Mutating an antibody against a bacterial dehydratase

The target was 4a-hydroxytetrahydrobiopterin dehydratase from Piscirickettsiaceae: MSPKWKQRDKAGTLEARYEFASFDVLREFLDEVAEVAETVGHHPNLSFGREHVSVIIYAHEQSGLSDIDFALAQGIDGALLKVTQETAE

The starting design was an antibody Fv: VH: QVQLVQSGAEVKETGESLNISCKVSGNSFSKYIYSWVRQMPGNGLEWMGRIDLRFPLKNYRPSFQGHVTISADKSTSTAYLQWRSLKASDTAMYYCARDIYGRRRRGILEKYEMIWGQGTMVTVSS VL: EIVMTQSPLTLPVTPGAPASISCRSSQSSLLYDDDSNLDWYLQKPGQSPQLLIYLASNRYSGVPDRFSGSGSGTDFTLKISRVEAEDVGVYYCMQDGFTNDFGQGTRLEIK

Folding the sequences together gives this model.
Amino acid sequence: MSPKWKQRDKAGTLEARYEFASFDVLREFLDEVAEVAETVGHHPNLSFGREHVSVIIYAHEQSGLSDIDFALAQGIDGALLKVTQETAE
Amino acid sequence: QVQLVQSGAEVKETGESLNISCKVSGNSFSKYIYSWVRQMPGNGLEWMGRIDLRFPLKNYRPSFQGHVTISADKSTSTAYLQWRSLKASDTAMYYCARDIYGRRRRGILEKYEMIWGQGTMVTVSS
Amino acid sequence: EIVMTQSPLTLPVTPGAPASISCRSSQSSLLYDDDSNLDWYLQKPGQSPQLLIYLASNRYSGVPDRFSGSGSGTDFTLKISRVEAEDVGVYYCMQDGFTNDFGQGTRLEIK
């Protein structure tokens, strides 16, 4: 899980924000995230503007964050890498 | 065969609310992106906004932000365009359409069948 | 938002003659390499719009060979090699982006 993620154990969330040089790249990212979510079996809560995407992963289980939530976060980080060679940390 | 069937024509007064619908018949509803397009009488096409049901996500043309709400109900495979308070300038034909682009990456292009609804005429009088 | 400017706004054409419609965008929108996020639509009288060309130059399924698209960056052209009566209607370019921005339309008429 990349350093972009903030883990909030009390809220049971993983939260991240991604910046993009253009909307075309942002849209590719959203397309990849959709596929990651299907593969993992867990979906993020997203919002976006012209050059950013904000992500909230709510704990899949009522007991709190678990492996599926972290797998989703890792998959979303992988989606970023697929649509860009490099994203500034 | 997939079809987008819109709700019937509406005659309303300014200040009234309105909800028009776009029912998708056929297969999958929740894997696609749907747009709403306005055409005022005698005028061209004007994109209003979209909803991406894979999440969902939505965004609007700024001039419509706050005036209309785009939504969907996956259980009925229906997209909606809603007004809380109609204006006379809302008199227009409204189309729903399924966006044709799916996954787009360098060397990879997913393209879906282009489908438009038949249109819903909305007339708003004072 | 991107302003899409079409020229001409009205295009009277003799049956069988060629037609050409220009579309200029206020800002370039490129999908990787040299592809462009520009689509062409036709709205025939009394009908919903229909897609003709996607990504500047790709003909949509079922669209006759007489329709072709070209251009990149900010300048795009739709050509009809031989206009037929069924081609009457209003043609729109649209740039697909954060907002989808249509041109003002070109009305093709048979004279």
């Amino acid at each position: 899980m990349s350093p972009k993620w903030k883990q909030r154990d009390k809220a049971g969330t993983l939260e991240a924000r991604y910046e993009f040089a253009s909307f075309d790249v942002l849209r590719e990212f959203l397309d990849e995230v959709a596929e990651v979510a299907e593969t993992v079996g867990h979906h993020p809560n997203l919002s976006f503007g012209r050059e950013h995407v904000s992500v909230i992963i709510y704990a899949h289980e009522q007991s709190g964050l678990s492996d599926i939530d972290f797998a989703l976060a890792q998959g979303i980080d992988g989606a970023l890498l697929k649509v860009t060679q490099e994203t500034a940390e | 065969q997939v079809q987008l069937v819109q709700s019937g024509a509406e005659v309303k007064e300014t200040g009234e609310s309105l909800n028009i619908s776009c029912k998708v018949s056929g297969n999958s509803f929740s894997k696609y992106i749907y747009s709403w397009v306005r055409q005022m009488p005698g005028n061209g096409l004007e994109w209003m906004g979209r909803i991406d049901l894979r999440f969902p996500l939505k965004n609007y043309r700024p001039s419509f932000q706050g005036h209309v709400t785009i939504s969907a109900d996956k259980s009925t495979s229906t997209a909606y365009l809603q007004w809380r308070s109609l204006k006379a300038s809302d008199t227009a034909m409204y189309y729903c359409a399924r966006d044709i682009y799916g996954r787009r990456r360098r060397g990879i292009l997913e393209k879906y069948e282009m489908i438009w609804g038949q249109g819903t005429m909305v007339t708003v009088s004072s | 938002e991107i302003v899409m400017t079409q020229s001409p706004l009205t295009l009277p054409v003799t049956p069988g003659a060629p037609a050409s419609i220009s579309c200029r965008s206020s800002q370039s929108s490129l999908l990787y390499d040299d592809d462009s996020n520009l689509d062409w639509y036709l709205q025939k009288p009394g009908q919903s719009p229909q897609l003709l060309i996607y990504l500047a130059s790709n003909r949509y399924s079922g669209v006759p060979d007489r329709f072709s698209g070209s251009g990149s960056g900010t300048d795009f052209t739709l050509k009809i090699s031989r206009v037929e009566a069924e081609d009457v209607g209003v043609y729109y370019c649209m740039q697909d982006g954060f907002t989808n921005d249509f041109g003002q339309g070109t009305r093709l008429e048979i004279k």

The site spanned a helical stretch from Phe23 to Glu35, a strand from Asn45 to Phe48, and the loop residues flanking that strand. It offered acidic side chains (Asp24, Glu28, Asp31, Glu35), basic ones (Arg27, Arg50) and hydrophobic ones (Phe23, Leu30, Ala34, Leu46, Phe48).

Antibody residues carry the prefix H: or L: for the heavy or light chain, each numbered sequentially, and target residues have no prefix. Each mutant was built on and compared with the best design so far, called the template. All structures and changes in binding described here were computed, not measured.

1. H:I108K was predicted to be helpful, and it became the template. Neither isoleucine nor lysine at this CDR-H3 position held a steady contact with the target. Nearby, H:Arg103 lost a salt bridge to Glu32 but also left the like-charged neighborhood of Lys82. These changes offered no clear explanation for the gain.

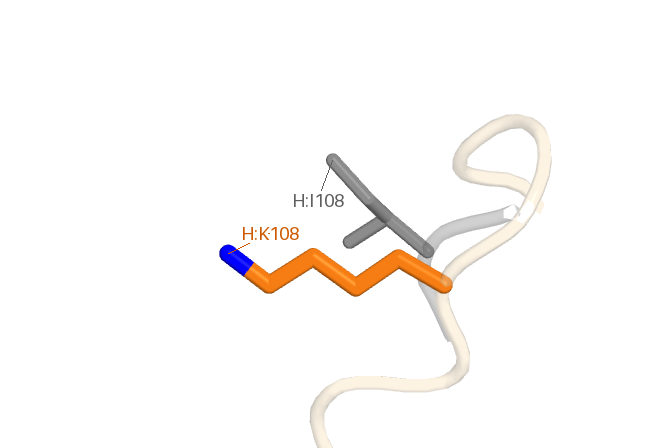
H:I108K, with no target residue near enough to draw; in the close-ups, old side chains are gray, new ones orange and target residues blue. These views use one predicted model apiece and draw its polar contacts as dashes; the text goes by what most predictions agree on, which may be fewer bonds.

2. H:N59D + L:Y32F was predicted to be very harmful. H:Asn59 in CDR-H2 had rested against Phe48, while L:Tyr32 in CDR-L1 had only grazed Glu28. The mutant could not be placed reliably on the target. A charge beside an aromatic ring may have been costly, but the loss of the tyrosine hydroxyl could not be judged separately.

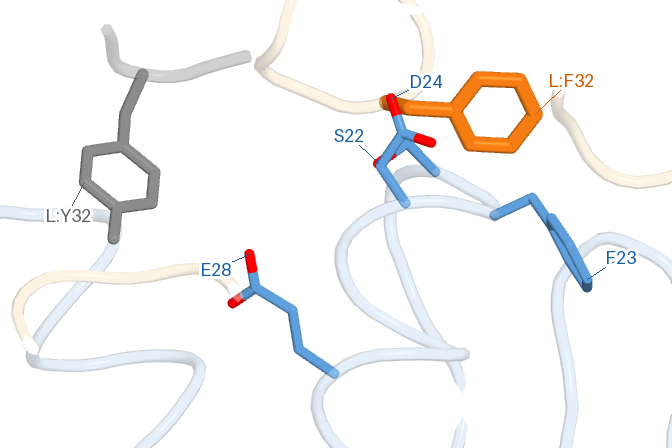
L:Y32F laid onto the template's pose, with Ser22, Phe23, Asp24 and Glu28.

3. H:R105Q + L:F98S also proved very harmful in the prediction. H:Arg105 in CDR-H3 had formed salt bridges with Glu32 and Glu35, though close to Lys82, and L:Phe98 in CDR-L3 had nestled against Phe23, Phe48, Gly49 and Arg50. No dependable binding pose emerged. Removing either the charge or the ring could have been responsible.

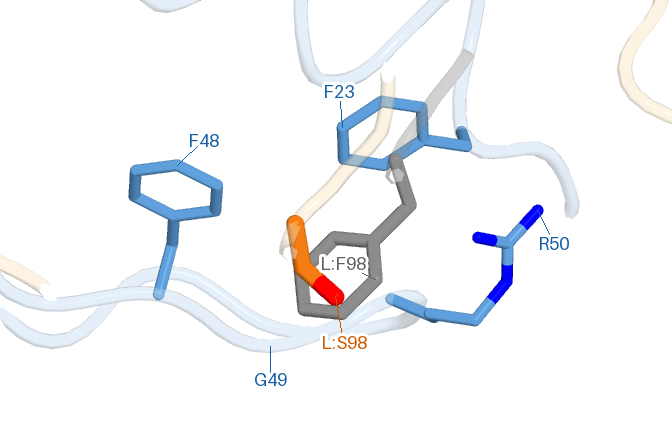
L:F98S beside Phe23, Phe48, Gly49 and Arg50.

4. L:D96N, on its own, was predicted to be strongly harmful. The CDR-L3 aspartate had made a salt bridge with Arg27, whereas the similarly sized but neutral asparagine kept no steady contact. H:Arg54 also lost its packing against Ala34. In this template, the charge pair apparently helped to hold the antibody in place.

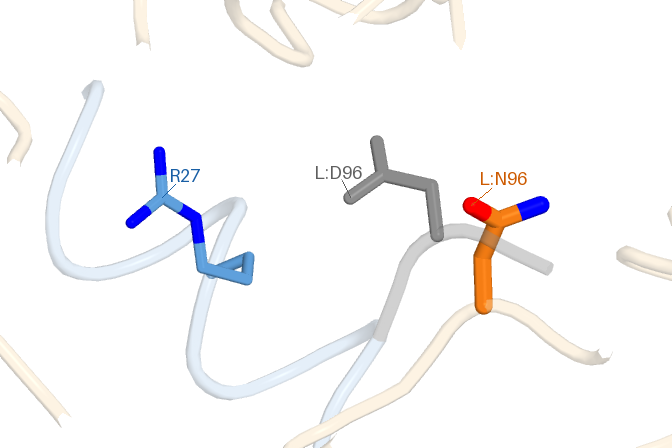
L:D96N beside Arg27.

5. L:D33G was predicted to be harmless but no improvement, so the template stayed. The CDR-L1 aspartate had made no lasting contact, while the glycine backbone hydrogen-bonded to Asp24. Its neighbor L:Tyr32 gained hydrogen bonds to Asp24 and Asp31 and packed against Arg27, but L:Asn37 let go of Asp24. The gains and losses seemed to cancel.

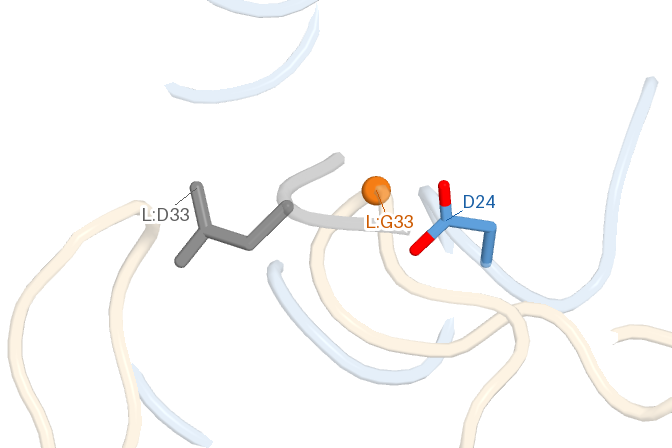
L:D33G near Asp24, with the template laid onto the mutant's pose.

6. For L:S29F + L:N37S, the predicted effect was very harmful. In CDR-L1, L:Ser29 had brushed Asp24 and L:Asn37 had hydrogen-bonded to it, and neither replacement held a contact. The shorter serine perhaps could not reach, and phenylalanine is a poor partner for a carboxylate. Unlike in mutant 5, nothing replaced the lost bond.

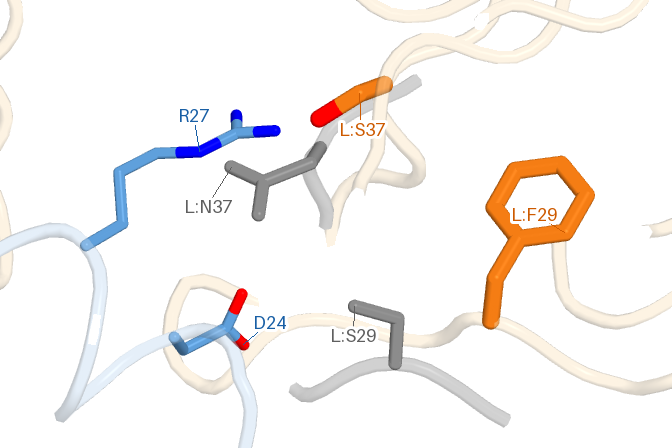
L:S29F + L:N37S, with Asp24 and Arg27.

7. L:L31F + L:G97E was likewise predicted to be very harmful. L:Leu31 in CDR-L1 had lightly touched Asp24, and L:Gly97 in CDR-L3 had skimmed Phe23 and Arg27. Neither larger side chain found a steady partner, the pose moved, and L:Asn37 lost its bond to Asp24. There may have been too little room for one or both.

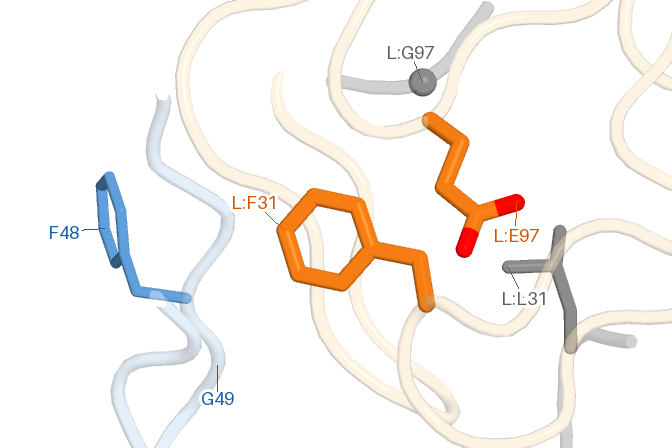
L:L31F + L:G97E, with Phe48 and Gly49, and the template laid onto the mutant's pose.

8. H:S30T came out as harmful in the prediction. Threonine added just a methyl group in CDR-H1, and neither residue had a stable contact with the target. The interface did not account for this result.

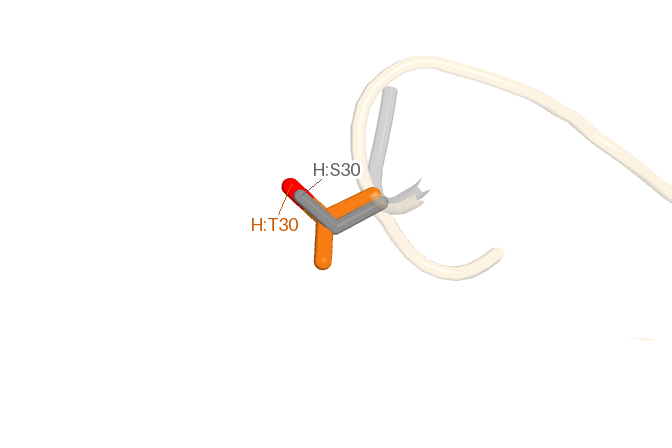
H:S30T, with no target residue near enough to draw.

9. H:L57F + L:G97R was predicted to be severely harmful. H:Leu57 in CDR-H2 had lain against Leu30, Leu46, Ser47 and Phe48, and L:Gly97 had sat at the edge of Phe23 and Arg27. The mutant had no trustworthy pose. Phenylalanine may have crowded the strand, or the new arginine may have been repelled by Arg27.

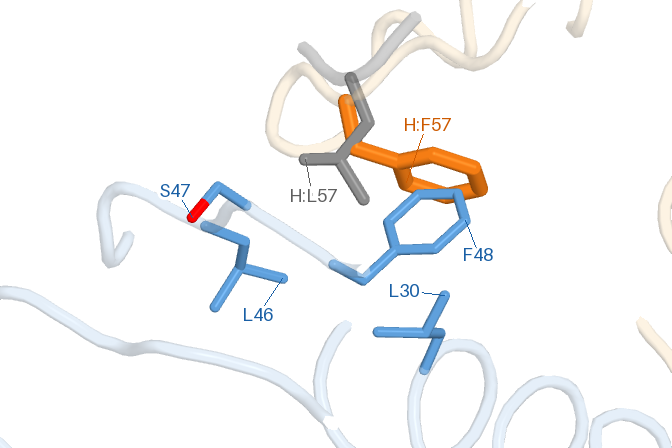
H:L57F among Leu30, Leu46, Ser47 and Phe48.

10. The prediction for H:R54S + L:L31R was also very harmful. H:Arg54 in CDR-H2 had paired with Asp31 and packed against Ala34, while L:Leu31 had just reached Asp24. Again the pose was uncertain. Serine lacks the length and charge for that salt bridge, a plausible cause, though the light-chain arginine may have contributed.

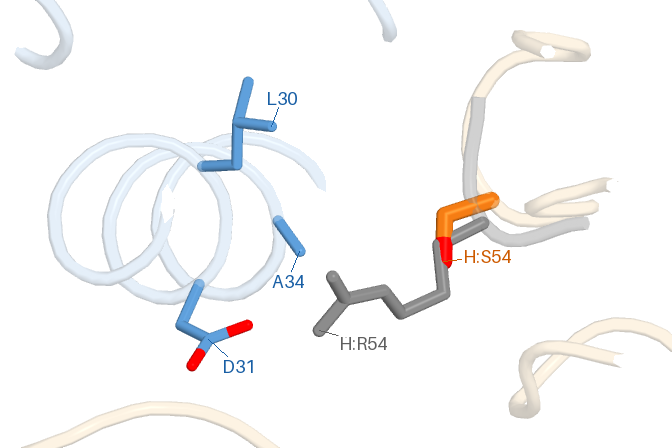
H:R54S laid onto the template's pose, with Leu30, Asp31 and Ala34.

11. H:G102R + L:D96N was predicted to be helpful, and both mutations entered the template. H:Gly102 in CDR-H3 had hardly touched Asp31, but arginine packed against it and formed a salt bridge. L:Asn96 replaced the salt bridge to Arg27 with hydrogen bonds, and H:Arg104 moved away from that like charge, although L:Asp33 drew near Asp24. Since L:D96N alone had done badly, the new arginine probably made it tolerable.

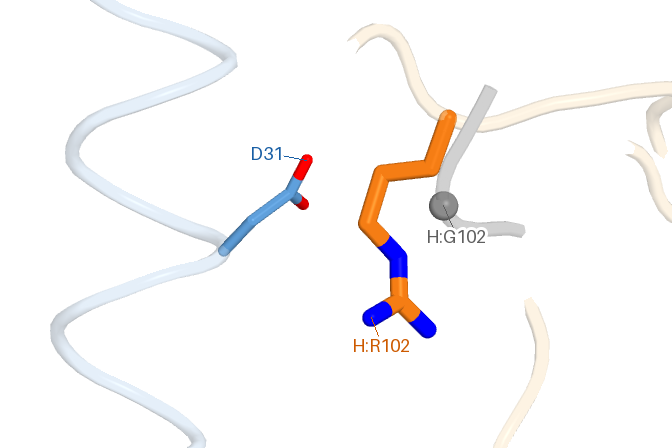
H:G102R beside Asp31.

12. H:R106K + L:G97N was predicted to be harmful. H:Arg106 in CDR-H3 had loosely touched Glu28 and the target's C-terminal end, contacts that lysine did not keep. L:Asn97 only skimmed Phe23 and Arg27, as glycine had, along with Asp24. The pose shifted, and H:Arg103 gained contacts with Asp31 and Glu35 while L:Asn37 lost its bond to Asp24. Either mutation could have caused the shift.

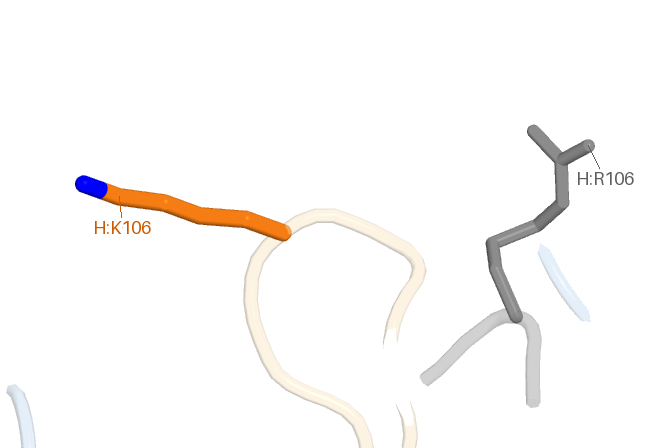
H:R106K, with the template laid onto the mutant's pose and no target residue near enough to draw.

13. H:R102H + H:R106L was harmless in the prediction, but brought no gain and was not kept. Histidine gave up the salt bridge to Asp31, and leucine traded loose contacts for packing against Glu32. H:Arg103 then paired with Asp31, and the H:Arg104 backbone bonded to Glu28. This arginine-rich loop seemed able to supply Asp31 with a substitute partner.

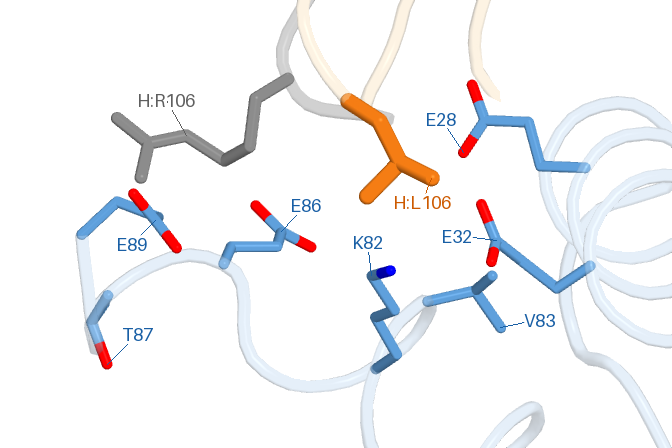
H:R106L, with Glu28, Glu32, Lys82, Val83, Glu86, Thr87 and Glu89.

14. The reversion L:N96D was predicted to be harmless, changing little, so asparagine stayed. Aspartate restored the salt bridge to Arg27 and kept the backbone hydrogen bond, while H:Arg105 gained a salt bridge to Glu28 and a hydrogen bond to the Val83 backbone. With H:Arg102 present, either residue served, which pointed to H:G102R as the source of the gain in mutant 11.

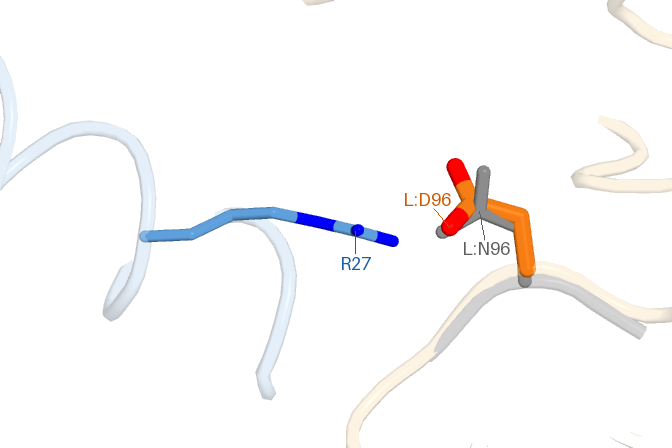
L:N96D beside Arg27.

15. H:F55H + H:L57A was predicted to be helpful and became the template. In CDR-H2, histidine retained the phenylalanine's packing against Leu30, Val33, Ala34 and Leu46 and added a hydrogen bond to the Leu30 backbone. Alanine still touched Leu46 and Phe48, but no longer Leu30 or Ser47. The pose shifted, and H:Pro56 formed a backbone-to-backbone hydrogen bond with Leu46. L:Tyr32 engaged Asp24 and Glu28, while L:Asn37 lost its bond to Asp24 and L:Asn96 its backbone bond to Arg27. The smaller side chain may have let the loop approach the strand, but neither mutation was tested alone.

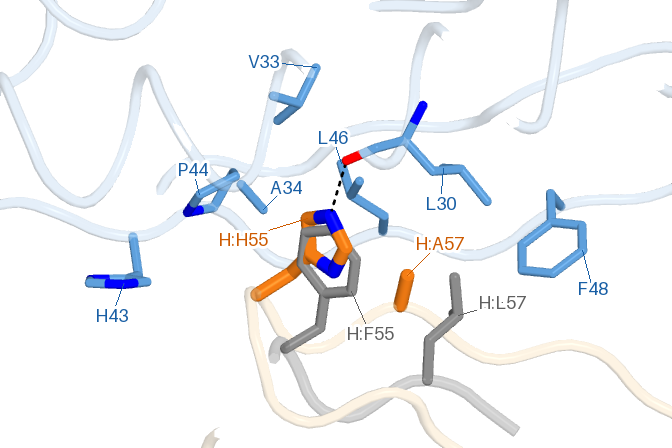
H:F55H + H:L57A, with Leu30, Val33, Ala34, His43, Pro44, Leu46 and Phe48.

Mutant 15 was the best design overall. It carried H:F55H + H:L57A + H:G102R + H:I108K + L:D96N and was predicted to bind far better than the start, with a confidently modelled interface.

Its sequence was: VH: QVQLVQSGAEVKETGESLNISCKVSGNSFSKYIYSWVRQMPGNGLEWMGRIDLRHPAKNYRPSFQGHVTISADKSTSTAYLQWRSLKASDTAMYYCARDIYRRRRRGKLEKYEMIWGQGTMVTVSS VL: EIVMTQSPLTLPVTPGAPASISCRSSQSSLLYDDDSNLDWYLQKPGQSPQLLIYLASNRYSGVPDRFSGSGSGTDFTLKISRVEAEDVGVYYCMQNGFTNDFGQGTRLEIK

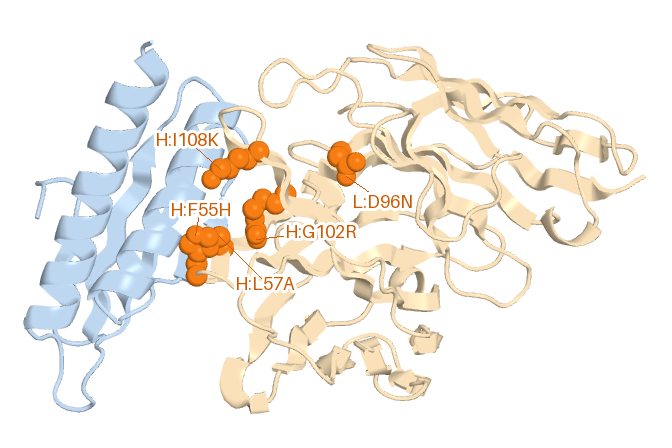
The final complex, with the target pale blue, the antibody pale orange and the side chains that differ from the start as orange spheres.

For this target, the predictions favored a binder that lay along the strand and covered the adjoining hydrophobic surface. In the final model, the backbones of H:Pro56 and H:Lys58 bonded to the strand at Leu46 and Phe48. A ring able to hydrogen-bond at H:55, paired with a small residue at H:57, suited the patch around Leu30, Ala34 and Leu46. Neutral H:Asn59 rested on Phe48, and aromatic L:Phe98 covered Phe23, Phe48, Gly49 and Arg50.

On the helix, the predictions favored arginines near Asp31. H:Arg54 and H:Arg104 filled that role in the end, and H:Arg102, despite its earlier benefit, was not among the final contacts. H:Arg105 and L:Tyr32 lay against Glu28, the tyrosine also engaged Asp24, and L:Leu31 packed against Phe23 and Arg27.

The changes to avoid were neutralizing L:Asp96 without H:Arg102 present and, less obviously, putting threonine at H:30. Enlarging L:Gly97, L:Leu31 or H:Leu57, placing an acid at H:59, and swapping H:Arg54 or L:Phe98 for serine also accompanied predicted losses, but only in double mutants, so their individual costs remained uncertain.